Biochemist: The target is an MmcQ-like protein from Bacteroidota, possibly a single domain of it: MDIGFFREYCLSKAGTSEETPFDANTLCFKVGGKIFAIIDIELFESVNLKCEPEYAVELREQYSAIVPGFHMNKKHWNTVTFNKGLSDRFVLELVDHSYNLVFQSLPKKVKGTISLS

The starting minibinder is: MSVKEELKKALKKLKKQGADIDEYYEVIKQFVNEVPPSQWKELEQALESIEDKRDRKFLLRMFKSLVEKRLAQ

Predicted starting complex, target first:
């Protein structure tokens, strides 16, 4: 996985912005002000992604590259390690899943604004 | 109650609620901004008590960044 390609993929999604809200090394991709992907810029070894709880457990059981997220909310977040048996395409599908979950959780006003732009 | 215990209580509440990391950030930021620098060691100690090693490391980095920002003001 290339960091430049990964950034462009995340940013191509409607209503997405990138920020370093916590420290200069933690890059967060947001939709409607809510985080859907988190990476370490210097290491770029993994991404933290939101996931439906039941699917998250299934993924962790099936793939050694997928473990409970380093976020405090481990029920809904996975850490997905790049270049550890997952195709880049599958990782990007997990990005889509996270984006869609976060997008669907937004207030209707905010979702409407993003959909119109 | 000490600021250490106050932050530990707030962190336990956030965990019970299933809060996401941005909610932890806002709580920690509030503590760093509201308590005097002489008490920041107690805030650090509260974060050091977090059991999950990865969560602890990340929240301590966040705390240090917030402290640096306040000192730069």
């Amino acid at each position: 996985m290339d960091i430049g390609f990964f950034r462009e993929y995340c940013l191509s999604k409607a209503g997405t912005s990138e920020e370093t809200p916590f420290d200069a090394n933690t890059l967060c991709f947001k939709v409607g002000g809510k985080i859907f992907a988190i990476i370490d810029i210097e290491l770029f070894e993994s991404v933290n992604l939101k996931c439906e709880p039941e699917y998250a457990v299934e993924l962790r059981e099936q793939y050694s590259a997928i473990v409970p997220g380093f976020h405090m909310n481990k029920k809904h977040w996975n850490t997905v390690t790049f270049n550890k048996g997952l195709s880049d395409r599958f990782v990007l599908e997990l990005v889509d899943h996270s984006y869609n979950l976060v997008f669907q959780s937004l207030p209707k006003k905010v979702k409407g604004t993003i959909s119109l732009s | 109650m000490s600021v250490k215990e106050e932050l530990k209580k707030a962190l336990k509440k956030l965990k019970k609620q299933g809060a996401d990391i941005d909610e932890y950030y806002e709580v920690i930021k509030q503590f760093v901004n509201e308590v005097p620098p002489s008490q920041w060691k107690e805030l650090e100690q509260a974060l050091e008590s977090i059991e999950d090693k990865r969560d602890r490391k990340f929240l301590l980095r966040m705390f240090k960044s917030l402290v640096e920002k306040r000192l730069a003001q």

All structures and binding outcomes here are predictions, with no measured affinities behind them.

What does the first step, Asp22Glu/Arg54His in the binder, do?

Structural biologist: Predicted affinity is essentially unchanged, so the starting design remains the template, the best design so far, on which each step builds. The longer Glu22 keeps the target's Ile35 and also reaches its Phe22. His54 lies against the target's Phe70 as arginine did, without putting a positive charge near its Lys74. However, binder Asp20 loses its salt bridge to target Lys50 and hydrogen bond to Asn73, so gains and losses may cancel.

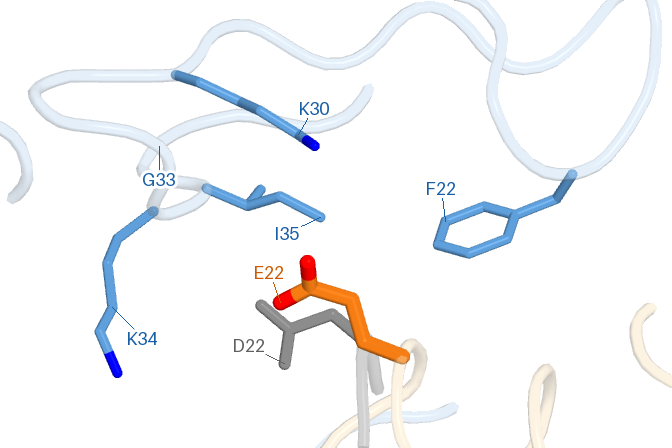
Asp22Glu near target Phe22 and Ile35, with the old side chain gray, the new one orange and target residues blue. These views use one predicted model apiece and draw its polar contacts as dashes; the discussion ignores those that don't recur across predictions.

Biochemist: What about Ala19Glu/Asp22Leu/Tyr24Ala/Arg54Lys?

Structural biologist: It is predicted to impair binding severely, and the binder has no reliable placement. Alanine removes the Tyr24 ring that rested on the target's Met72, while Glu19 brings a charge to the binder loop beside target Asn73. Either could matter, but the edits cannot be separated.

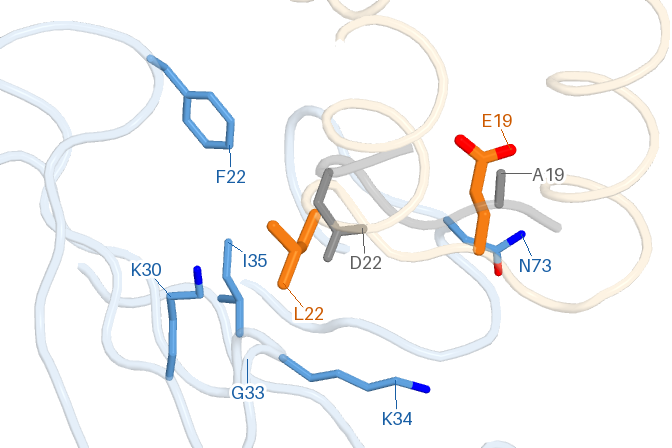
Asp22Leu and Ala19Glu with target Phe22, Ile35 and Asn73.

Biochemist: And Asp52Glu/Arg54His/Phe58Thr?

Structural biologist: Predicted affinity is higher, and this becomes the template. In the binder's fourth helix, Phe58 lay against target Phe22 and Thr26; the small, polar Thr58 instead hydrogen-bonds to His71 and touches Met72. In the preceding loop, Glu52 reaches the target's Lys74, which aspartate only grazed, and His54 keeps Phe70. Binder Asp55 also gains a hydrogen bond to the Met72 backbone. The set seems to suit this target loop better, though no edit earns the credit alone.

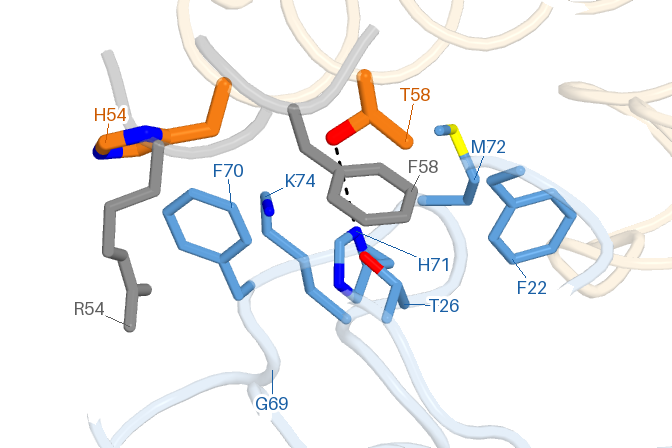
Phe58Thr and Arg54His with target Phe22, Thr26, Phe70, His71 and Met72.

Biochemist: How does Ala19Met/Asp55Thr fare?

Structural biologist: Predicted affinity drops, and the template stays. Met19 makes as little contact as alanine did. Thr55 gives up aspartate's salt bridge to target Lys74 and its hold on Met72, bonding to the His71 backbone instead. The binder shifts, and its Asp20 trades target Lys50 and Trp77 for Met72 and the Asn73 backbone. Those exchanges may not pay off in this setting.

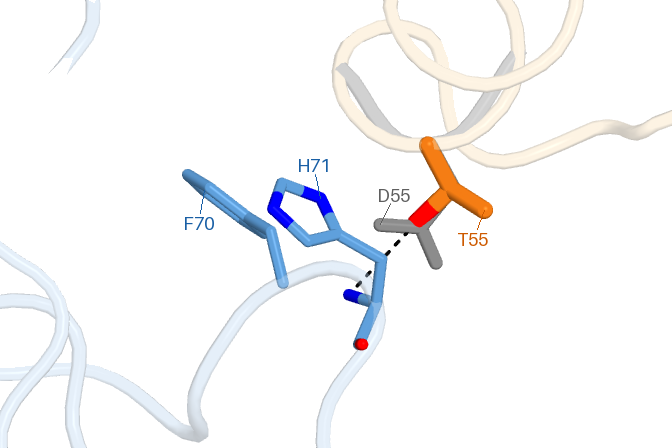
Asp55Thr near target Phe70 and His71, with the old binder laid onto the new pose.

Biochemist: Next comes Ala19Leu/Asp20Glu/His54Tyr/Leu59Lys.

Structural biologist: Modelled affinity falls sharply, with no dependable pose. Binder Leu59 offered a nonpolar surface to the target's Met72, a job that charged lysine probably does poorly. Glu20 keeps its charge but may be too long for aspartate's bonds to target Lys50, Asn73 and Trp77.

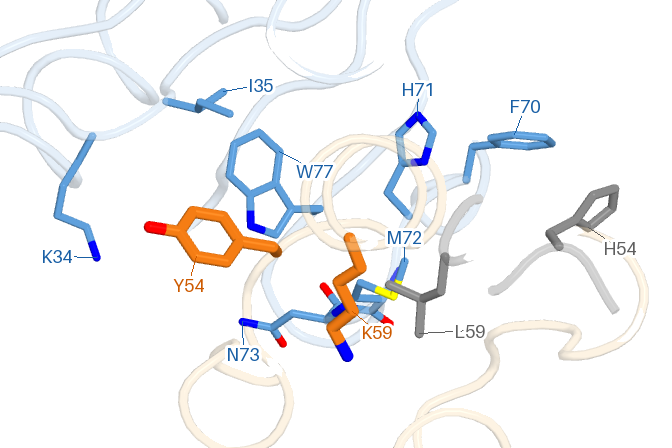
His54Tyr and Leu59Lys near target Phe70, His71 and Met72, with the variant laid onto the earlier pose.

Biochemist: What happens with Tyr24Leu/Lys69Arg?

Structural biologist: The pair is predicted to impair binding greatly. Leu24, in the second helix, still touches target Met72, and Arg69 gains a hydrogen bond to the backbone of target Pro21, which lysine hardly reached. But the binder's Ile21 and Thr58 lose Met72, and its Glu23 loses a salt bridge to target Lys34. The tyrosine ring may help organize the packing around that methionine.

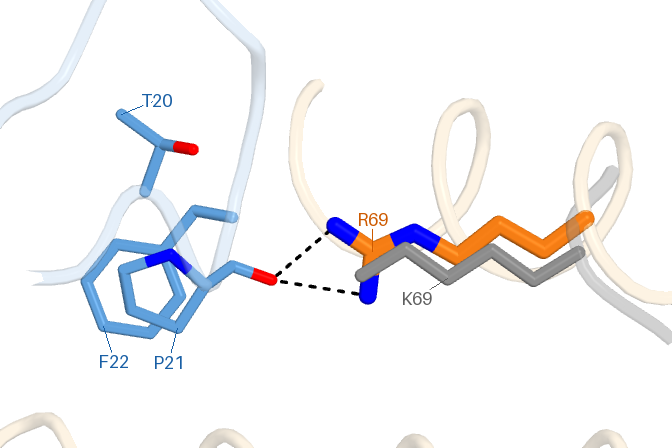
Lys69Arg with target Thr20, Pro21 and Phe22.

Biochemist: And Glu52Asp/Thr58Pro?

Structural biologist: Here predicted affinity is lower. Asp52 leaves the target's Lys74 and hydrogen-bonds to its His71. Pro58 makes no lasting target contact, whereas threonine engaged His71 and Met72. Proline also lacks the backbone NH a helix normally uses, so it may distort this one.

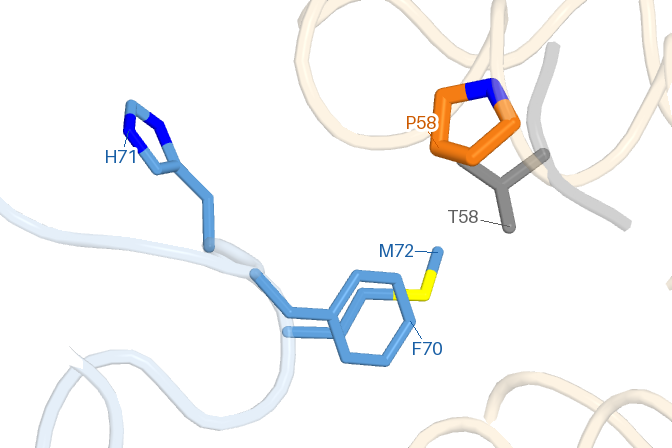
Thr58Pro with target Phe70, His71 and Met72.

Biochemist: What does Ile21Val/Tyr25Ile do?

Structural biologist: Predicted affinity is much lower, and the binder no longer docks convincingly. Both positions are in its second helix: Ile21 lay against target Phe22, His71 and Met72, and Tyr25 against Pro21 and Phe22. Smaller side chains would plausibly leave this largely nonpolar patch underfilled.

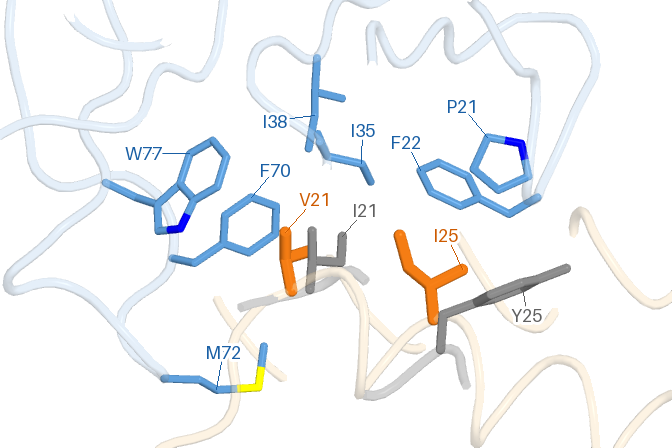
Ile21Val and Tyr25Ile with target Pro21, Phe22 and Met72.

Biochemist: How about Asp20Gln/Glu23Gln/Asp55Gln/Arg61Gln?

Structural biologist: That is predicted to impair binding badly, leaving the pose uncertain. The binder's Asp20, Glu23 and Asp55 paired with target Lys50, Lys34 and Lys74, respectively, while its Arg61 made little contact. Neutral glutamine cannot form those salt bridges and is longer than aspartate, so charge, size or both could be responsible.

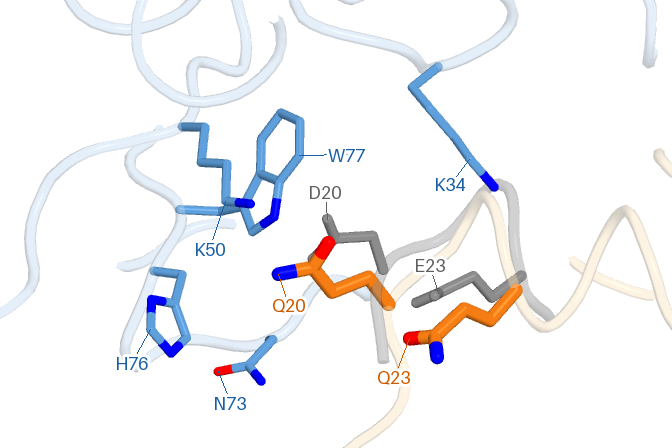
Asp20Gln and Glu23Gln with target Lys34, Lys50, Asn73 and Trp77.

Biochemist: Then Glu6Gln/Asp22Glu/Asp55Ser/Lys57Arg?

Structural biologist: This step is predicted to improve binding substantially and becomes the template. Lys57 had no stable partner, but Arg57, in the fourth helix, forms salt bridges with the target's Asp40 and Glu42 and rests against Leu43. Its broad, positive tip suits that acidic patch. Ser55 exchanges target Met72 and Lys74 for a hydrogen bond to the His71 backbone, Glu22 moves from target Ile35 to Phe22, and position 6 stays off the interface.

The binder also shifts. Its Ala19 backbone now bonds to that of target Asn73, while its Asp20 leaves Lys50 and Trp77 for Met72 and the Asn73 backbone. A similar rearrangement accompanied lower predicted affinity with Ala19Met/Asp55Thr, which makes Arg57 an appealing explanation, though it is never tested alone.

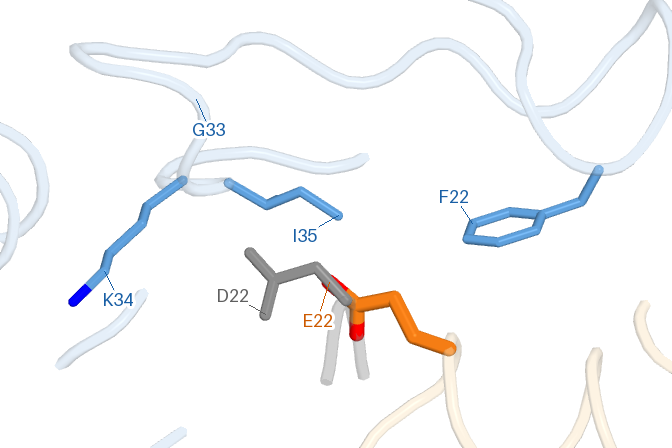
Asp22Glu with target Phe22, Lys34 and Ile35.

Biochemist: What follows from Glu52Asn/His54Arg/Ser55Asp?

Structural biologist: A steep fall in predicted affinity. Glu52 and His54 both lay against target Phe70; now Asn52 moves to His71 and Arg54 only brushes the target. Asp55 makes extensive contact with target Phe70, His71 and Met72, yet the pose shifts. Binder Asp20 regains target Lys50, but it and Ala19 lose their bonds to the Asn73 backbone. Those bonds may be worth more than the restored salt bridge.

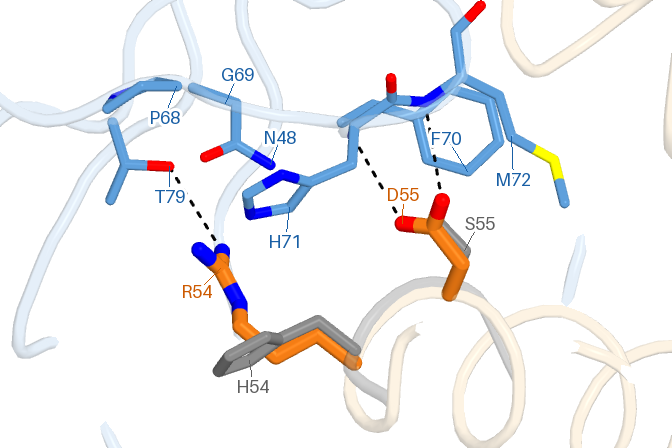
Ser55Asp and His54Arg near target Phe70, His71 and Met72, with the old binder laid onto the new pose.

Biochemist: And Asp20Tyr/Glu52Tyr?

Structural biologist: Binding is predicted to be far weaker, and no credible complex emerges. Binder Asp20 sat against target Met72 and bonded to the Asn73 backbone, where a bulky ring may not fit. Tyr52 might seem a natural partner for the target's Phe70, but any benefit is hidden in this combination.

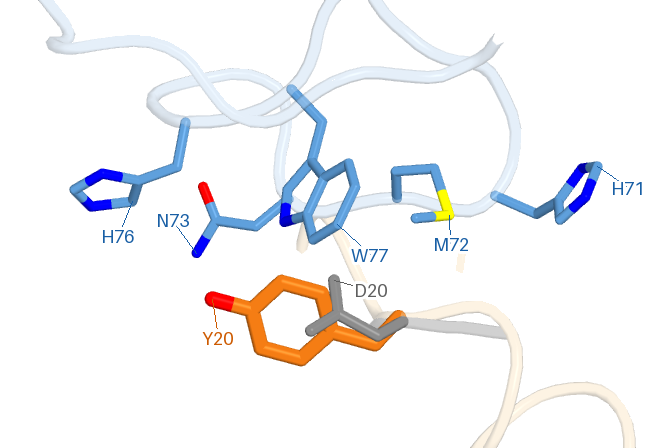
Asp20Tyr with target Met72, Asn73 and Trp77.

Biochemist: What about Ala19Asp/His54Tyr?

Structural biologist: Computed affinity is much lower, without a settled pose. Ala19 bonded to target Asn73 through its backbone, so a charged side chain might disturb the loop's shape or approach. Tyr54 also puts a larger ring where histidine met target Phe70. Either edit could be the cause.

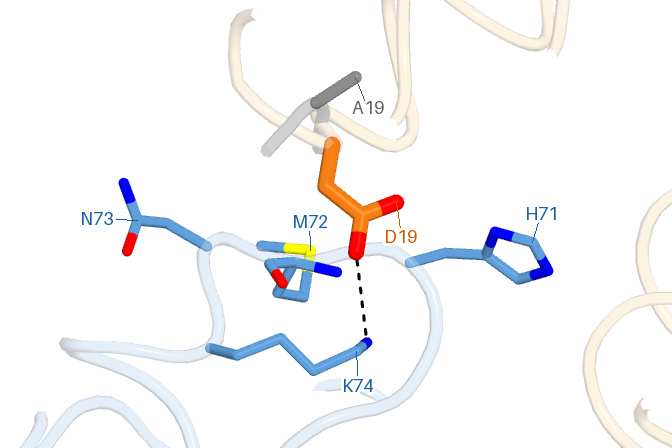
Ala19Asp with target Met72, Asn73 and Lys74.

Biochemist: How does Ala19Val/Glu22Lys/Glu52Lys/Thr58Glu come out?

Structural biologist: It is predicted to impair binding heavily, and the binder's position cannot be trusted. Valine adds branching in the loop beside target Asn73, the lysines reverse the charges next to target Phe22 and Phe70, and glutamate replaces the compact threonine against His71. The result does not show which matters most.

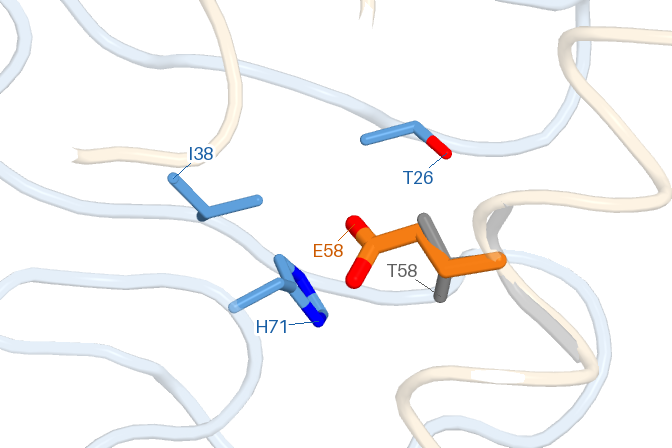
Thr58Glu near target Thr26, Ile38 and His71, with the variant laid onto the earlier pose.

Biochemist: And Lys9Gln/Asp20Asn?

Structural biologist: Predicted affinity rises, giving a new template. Position 9, in the first helix, has no steady target contact before or after. Asn20 keeps aspartate's contact with target Met72 and hydrogen bond to the Asn73 backbone, so the contacts do not explain the gain. With the Lys50 salt bridge already gone, a neutral side chain of similar size may be easier to shield from water.

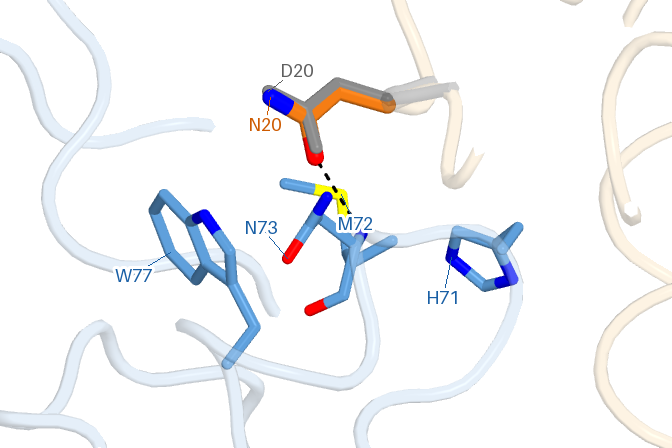
Asp20Asn with target His71, Met72 and Asn73.

Biochemist: What does Tyr25Phe/Glu52Asp do?

Structural biologist: It is predicted to impair binding, so the template stands. Phe25 still meets the target's Phe22, and Asp52 its Phe70. The contacts offer no clear reason, although the lost hydroxyl or shorter acid could loosen the fit.

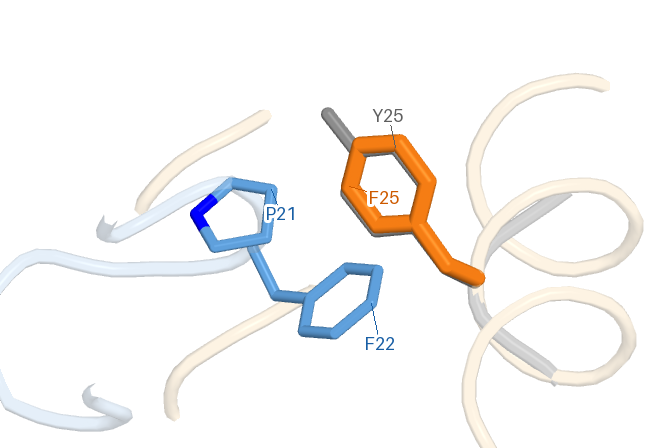
Tyr25Phe with target Pro21 and Phe22.

Biochemist: Which design is best overall?

Structural biologist: The template from Lys9Gln/Asp20Asn, with a confidently modelled interface and far higher predicted affinity than the start. It carries Glu6Gln/Lys9Gln/Asp20Asn/Asp22Glu/Asp52Glu/Arg54His/Asp55Ser/Lys57Arg/Phe58Thr, and its sequence is: MSVKEQLKQALKKLKKQGANIEEYYEVIKQFVNEVPPSQWKELEQALESIEEKHSRRTLLRMFKSLVEKRLAQ

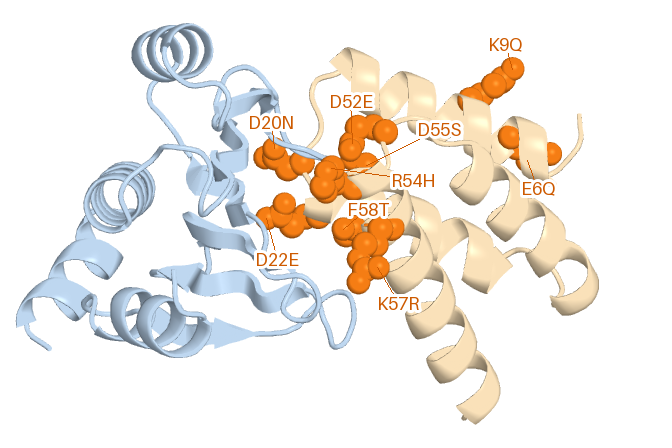
The final complex, with the target pale blue, the binder pale orange and side chains that differ from the start as orange spheres.

Biochemist: So what does this target want from a binder?

Structural biologist: The predictions favor a close fit along the target loop from Phe70 to Asn73. Binder Gly18 and Ala19 bond to Asn73 through their backbones, followed by compact, neutral Asn20. Ser55 and Thr58 offer small polar side chains to His71, while Glu52 and His54 cover Phe70.

They also favor ample nonpolar surface, with binder Ile21, Tyr25 and Met62 around target Phe22, and the Tyr24 ring against His71. The target's acidic patch suits arginine: binder Arg57 pairs with Asp40 and Glu42, and Arg61 with Asp23 and Asp40.

The changes to avoid are larger side chains at binder positions 19 and 20, smaller ones at 21, 24 and 25, shortening Glu52, tyrosine at 54, proline at 58 and lysine at 59. Each appears only alongside other edits, so these are tendencies in the predictions, with individual contributions unresolved.